# Nanobody designs against a Leifsonia DsrE family protein

The target is a DsrE family protein from Leifsonia.

Target sequence: MNDVPGATSSSGVVVHLNDSDPAKHAAVLRNVSNLIDALEPETKIELVVHGPAISLLLPGSPHSETVRALQHRGLAVDACQNTLRGEHILPDRLIPDTVVVPSGIAHLVIRQREGWAYLHP

Starting nanobody, numbered sequentially: EVQLVESGGRLVRTGGSLRLSCAASGSTSIINLMGWFRQAPGKEREVVALIKVASGRPWHADFVKGRFTISRDNAKNTVYLQMNSLKPEDTAVYYCAALDKESFEFYWGQGTQVTVSS

All structures and binding outcomes here are computed predictions, not measurements.

## Phe104→Asn

Q: Phe104, in the nanobody's CDR3, rests against target Ala26, Leu29, Arg30, Ser33 and Thr66, and its backbone hydrogen-bonds to Thr66. Should Phe104→Asn go into affinity maturation?

A: No; predicted binding falls sharply. No reliable pose emerges, probably because a small polar amide cannot replace the ring's hydrophobic packing.

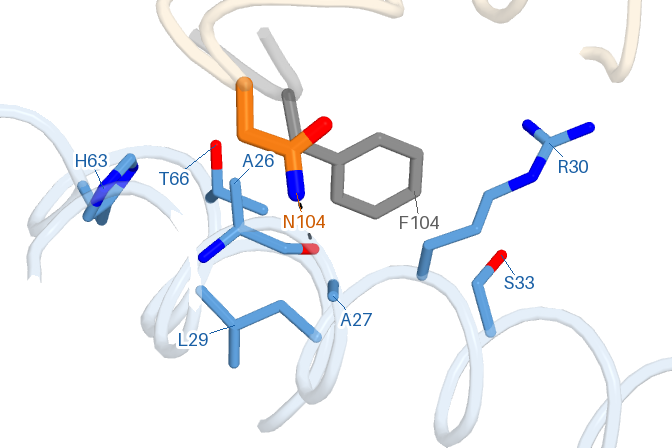
Phe104→Asn, old side chain gray and new orange, with target residues including Leu29, Arg30 and Thr66 in blue. Throughout, dashed lines are the polar contacts of just the one model drawn; a bond that most other predictions lack is treated as absent in the text.

## Phe104→Met

Q: Phe104→Met puts a flexible thioether at that same helical site. Is it an improvement or a regression?

A: A predicted improvement, and it is carried forward. Methionine keeps every contact except target Ser33, and its pliable hydrophobic chain may fit more comfortably than a rigid ring.

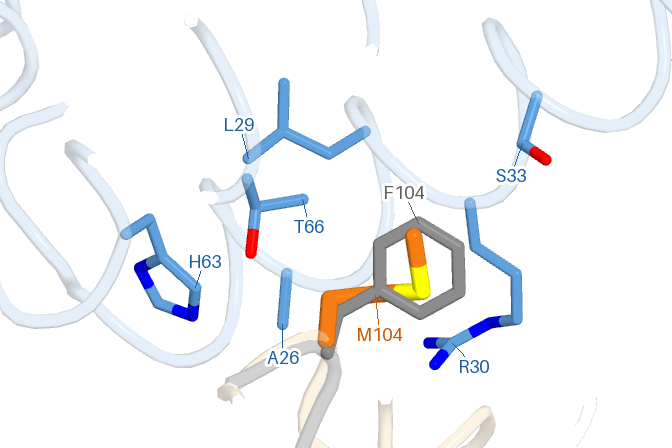
Phe104→Met among target Ala26, Leu29, Arg30 and Thr66.

## Leu99→Val

Q: Leu99 in CDR3 leans on target Thr66. What happens to binding with Leu99→Val?

A: It is predicted to become much weaker. The complex cannot be modelled confidently; shorter, beta-branched valine may miss the threonine or distort the loop.

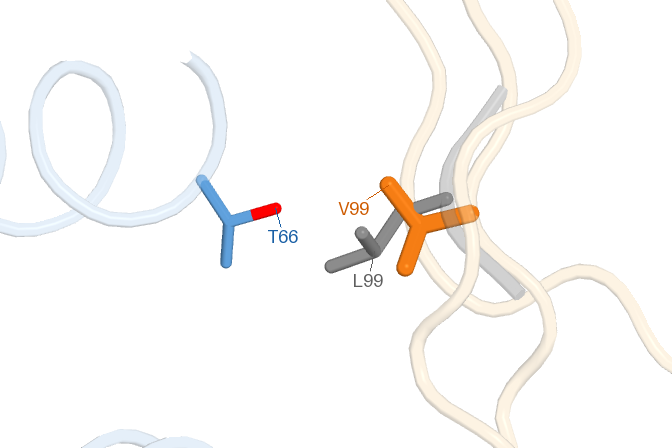
Leu99→Val, overlaid on the earlier pose, beside target Thr66.

## Ser103→Thr

Q: The backbone of CDR3's Ser103 hydrogen-bonds to target His63. Would Ser103→Thr make a stronger or weaker candidate?

A: Neither; predicted binding is about the same, and serine stays. The bond persists, and the extra methyl group apparently finds room.

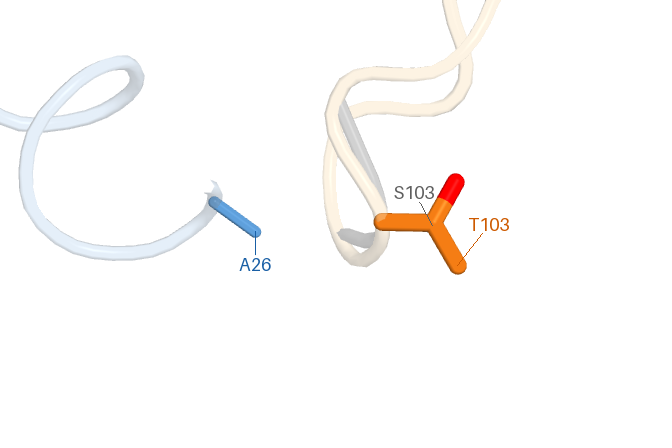
Ser103→Thr near target Ala26.

## Phe106→Ile

Q: Phe106 in CDR3 lies across target Glu65, Thr66 and Ala69. True or false: Phe106→Ile strengthens binding.

A: False; modelled binding is far weaker, with no dependable pose. Isoleucine is hydrophobic too, but probably cannot cover this stretch of helix as a flat ring does.

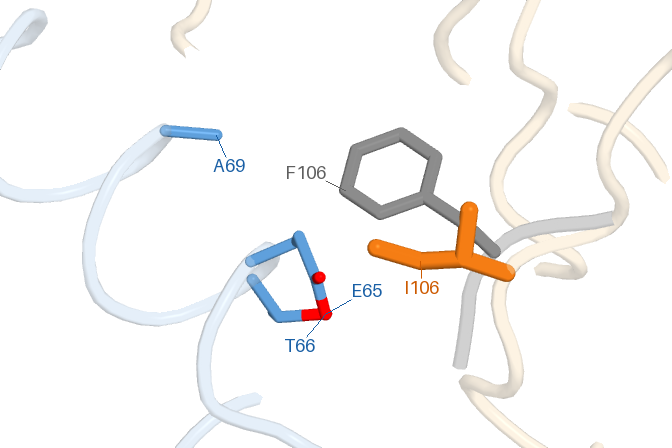
Phe106→Ile, overlaid on the earlier pose, with target Glu65, Thr66 and Ala69.

## Phe106→Tyr

Q: Phe106→Tyr adds a hydroxyl to the ring touching those three target residues. Should we adopt it?

A: No; expected binding drops steeply, and the pose is again uncertain. The hydroxyl may be crowded or buried without a partner. Both replacements suggest a site suited to an unadorned ring.

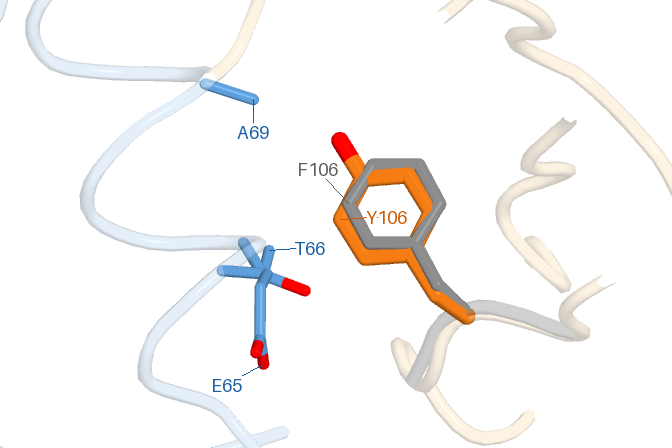
Phe106→Tyr, overlaid on the earlier pose, with target Glu65, Thr66 and Ala69.

## Ser103→Trp

Q: Nanobody Ser103 meets target His63 through its backbone. Is Ser103→Trp an improvement or a regression over the best design so far?

A: A large predicted regression. Yet the bond survives, tryptophan reaches target Ala23, and nanobody Met104 gains a backbone hydrogen bond to His63. These contacts do not explain the loss; perhaps the loop accommodates only small residues here.

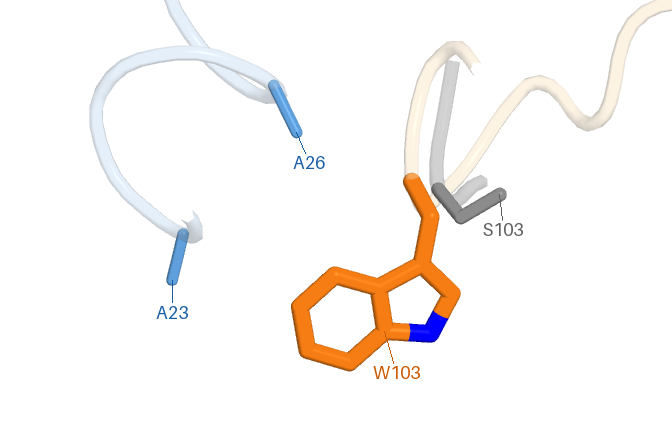
Ser103→Trp with target Ala23 and Ala26.

## Met104→Ile

Q: Nanobody Met104 nestles among target Ala26, Leu29, Arg30 and Thr66. What does Met104→Ile do to binding?

A: Computed binding weakens. Isoleucine keeps those contacts, and nanobody Leu33 now touches target Arg73. However, nanobody Glu102 and Ser103 lose their backbone bonds to target Arg30 and His63, and nanobody Glu105 leaves target Pro62. Branching near the backbone may shift the loop.

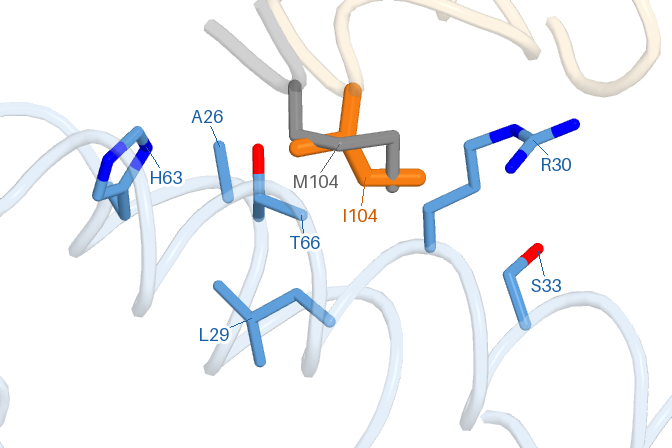
Met104→Ile among target Ala26, Leu29, Arg30 and Thr66.

## Asn32→Asp

Q: Asn32 in CDR1 has no consistent contact with the target. Is the Asn32→Asp design stronger or weaker?

A: Stronger, by prediction, and it becomes the best design so far. Aspartate sits near target Asp37, another negative charge, so the contacts do not account for the gain.

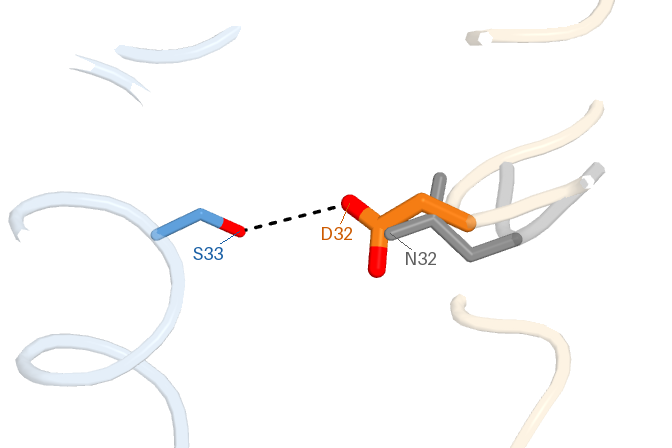
Asn32→Asp beside target Ser33.

## Leu50→Tyr

Q: Leu50 in CDR2 touches target Ala69. True or false: Leu50→Tyr strengthens binding.

A: False; predicted binding declines. Tyrosine lies against target Arg73 instead, suggesting that the ring is too large for leucine's place beside the alanine.

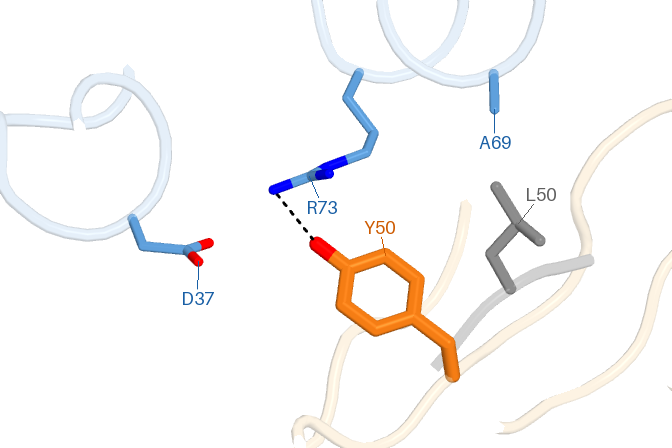
Leu50→Tyr with target Asp37, Ala69 and Arg73.

## Glu105→Asp

Q: Glu105 in CDR3 rests on target Pro62. Does Glu105→Asp belong in the maturation round?

A: No; it is expected to undermine binding. Aspartate trades the proline contact for a hydrogen bond to target His63, while nanobody Lys101 loses its backbone bond to target Arg30. The charge is unchanged, so reduced packing surface may be responsible.

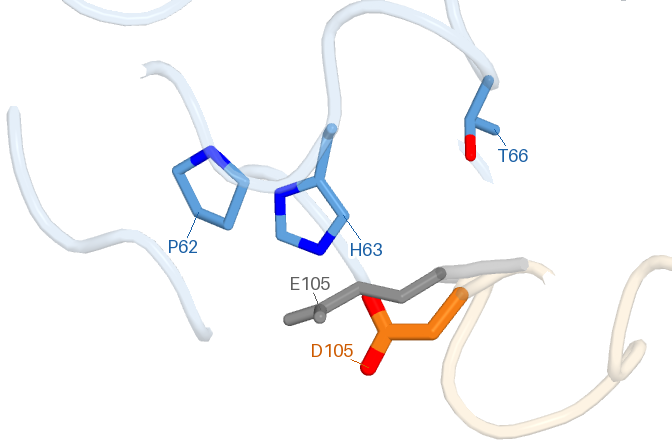
Glu105→Asp with target Pro62, His63 and Thr66.

## Lys52→Asn

Q: Lys52 in CDR2 forms a salt bridge with target Asp37 but also lies near positively charged target Arg73. Is Lys52→Asn a step forward or back?

A: A step back in modelled binding. Asparagine makes only a hydrogen bond to Asp37. The salt bridge seems worth more than the nearby repulsion costs.

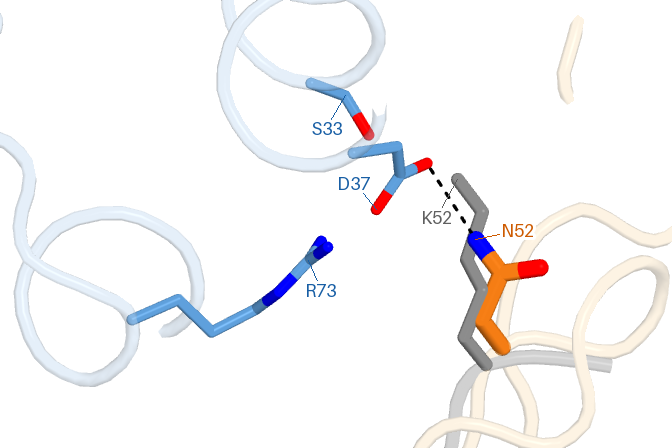
Lys52→Asn with target Ser33, Asp37 and Arg73.

## Met104→Leu

Q: Consider nanobody Met104 again, against target Ala26, Leu29, Arg30 and Thr66. What happens with Met104→Leu?

A: Predicted binding gets far weaker. Leucine keeps the same partners and the backbone bond to Thr66, so contacts offer no explanation. Shape may matter: an unbranched chain, or less ideally a flat ring, seems to fit where branched aliphatic chains struggle.

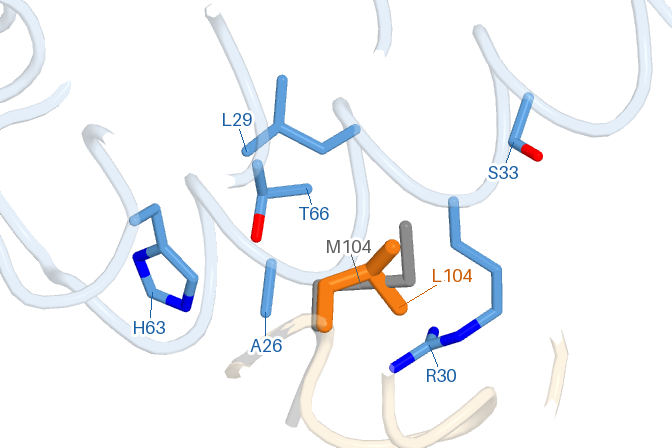
Met104→Leu among target Ala26, Leu29, Arg30 and Thr66.

## Trp59→Ser

Q: Trp59 in CDR2 presses against target His72 and hydrogen-bonds to its backbone. Would Trp59→Ser give a stronger or weaker candidate?

A: A stronger one in the predictions, and serine is carried forward. It only grazes target His72 and Arg73, leaving the gain unexplained by contacts. Removing the bulky indole may let neighbouring residues settle better.

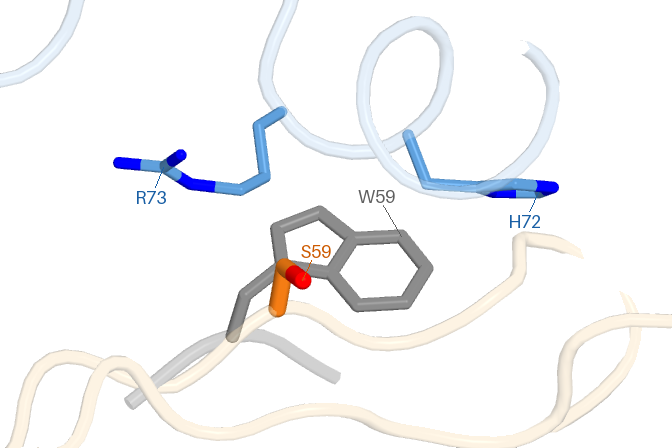
Trp59→Ser with target His72 and Arg73.

## Leu33→Gln

Q: Leu33 in CDR1 lies against target Arg73. True or false: Leu33→Gln strengthens binding.

A: False; computed binding is essentially unchanged, and leucine stays. Glutamine hydrogen-bonds to Arg73, as does the backbone of nanobody Arg57. Nanobody Lys52 and Ser59 pack against that arginine, and the lysine's charge no longer crowds it. The two arrangements appear comparable.

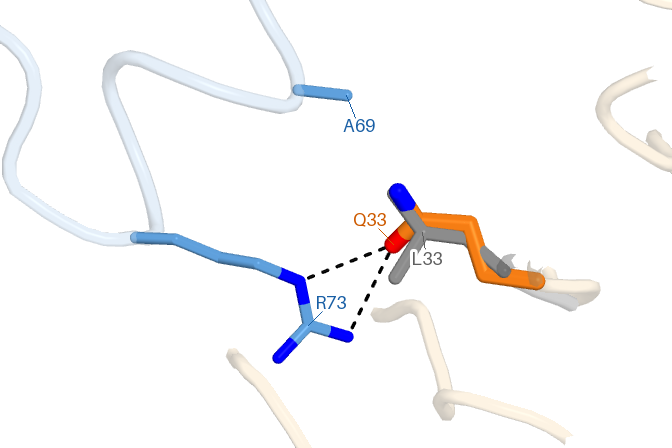
Leu33→Gln with target Ala69 and Arg73.

## Glu102→Asp

Q: The backbone of CDR3's Glu102 hydrogen-bonds to target Arg30. Should Glu102→Asp go forward?

A: It is optional; predicted binding is about the same, and glutamate is retained. The bond remains, presumably because it depends little on side-chain length.

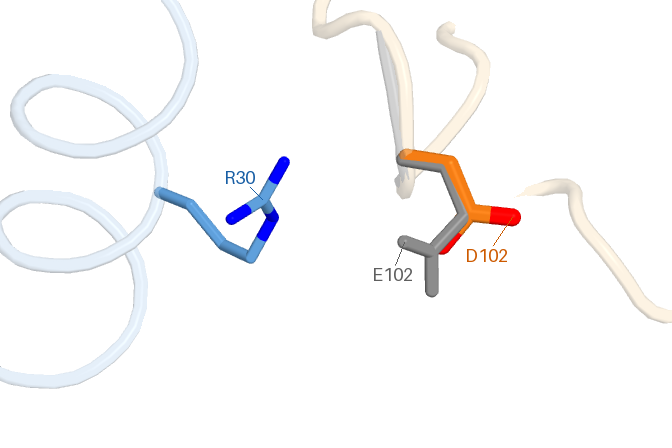
Glu102→Asp beside target Arg30.

## Glu105→Ile

Q: Nanobody Glu105 contacts target Pro62. Is Glu105→Ile, which removes its charge, an improvement or a regression?

A: Neither; it is predicted to perform on par, and glutamate stays. Isoleucine touches target Pro62 and His63. Together with the aspartate design, this suggests that reaching the proline matters more than charge.

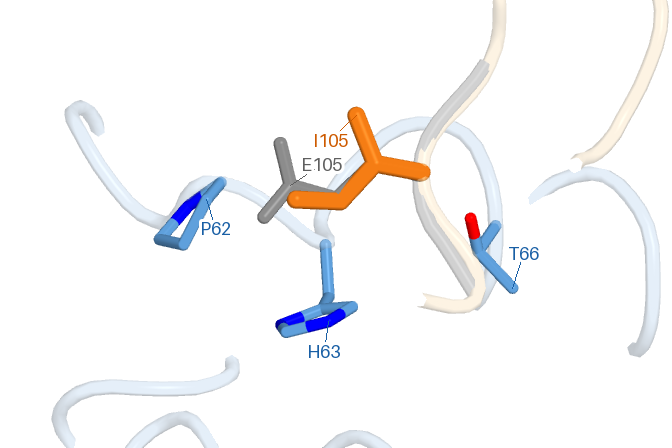
Glu105→Ile with target Pro62, His63 and Thr66.

## Lys101→Gln

Q: Lys101 in CDR3 makes a backbone hydrogen bond to target Arg30. What happens with Lys101→Gln?

A: Very little; expected binding holds steady, and lysine stays. Glutamine preserves the bond, so the positive charge seems dispensable.

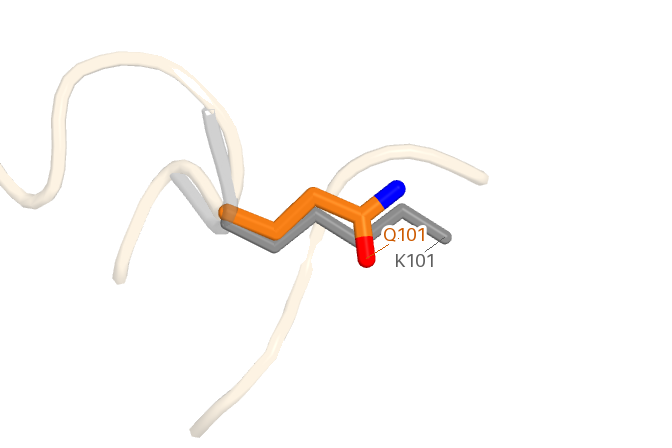
Lys101→Gln, with no target residue close enough to draw.

## Asn32→Asp, Trp59→Ser and Phe104→Met together

The best design overall combines these replacements and is predicted to bind far better than the starting nanobody. In its confidently modelled interface, nanobody Asp32 and Lys52 both hydrogen-bond to target Ser33.

Final sequence: EVQLVESGGRLVRTGGSLRLSCAASGSTSIIDLMGWFRQAPGKEREVVALIKVASGRPSHADFVKGRFTISRDNAKNTVYLQMNSLKPEDTAVYYCAALDKESMEFYWGQGTQVTVSS

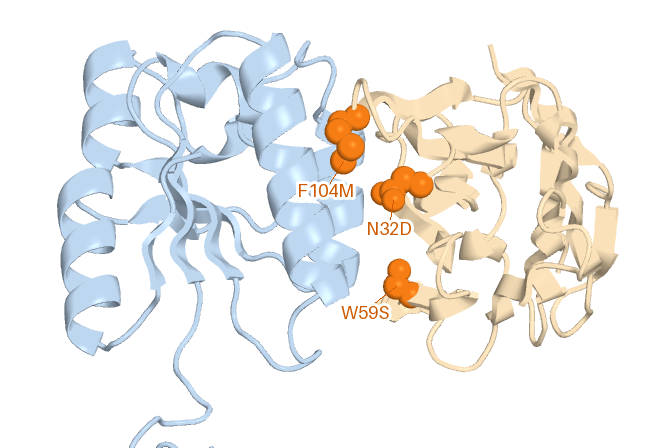
The final complex, target pale blue and nanobody pale orange, with the changed side chains as orange spheres.

## What this target wants from a binder

The predictions favor a closely fitted hydrophobic CDR3: Met104 against target Ala26, Leu29, Arg30 and Thr66, Leu99 beside that threonine, and Phe106 across target Glu65, Thr66 and Ala69. Nanobody positions 101 to 103 bond through their backbones and tolerate modest replacements, while position 105 appears to need a side chain that reaches target Pro62.

Elsewhere, they favor nanobody Leu50 against target Ala69, Lys52 paired with target Asp37, aspartate at 32, and serine over tryptophan at 59. Position 33 accepts leucine or glutamine. Framework Phe37, Val47 and Trp108 also touch the target but remain untested.

The predictions most strongly disfavor Val99, Trp103, Asn104, Leu104, Ile106 and Tyr106 in the nanobody, with lesser penalties for Tyr50, Asn52, Ile104 and Asp105. At the hydrophobic positions, similar chemistry seems insufficient without a matching shape.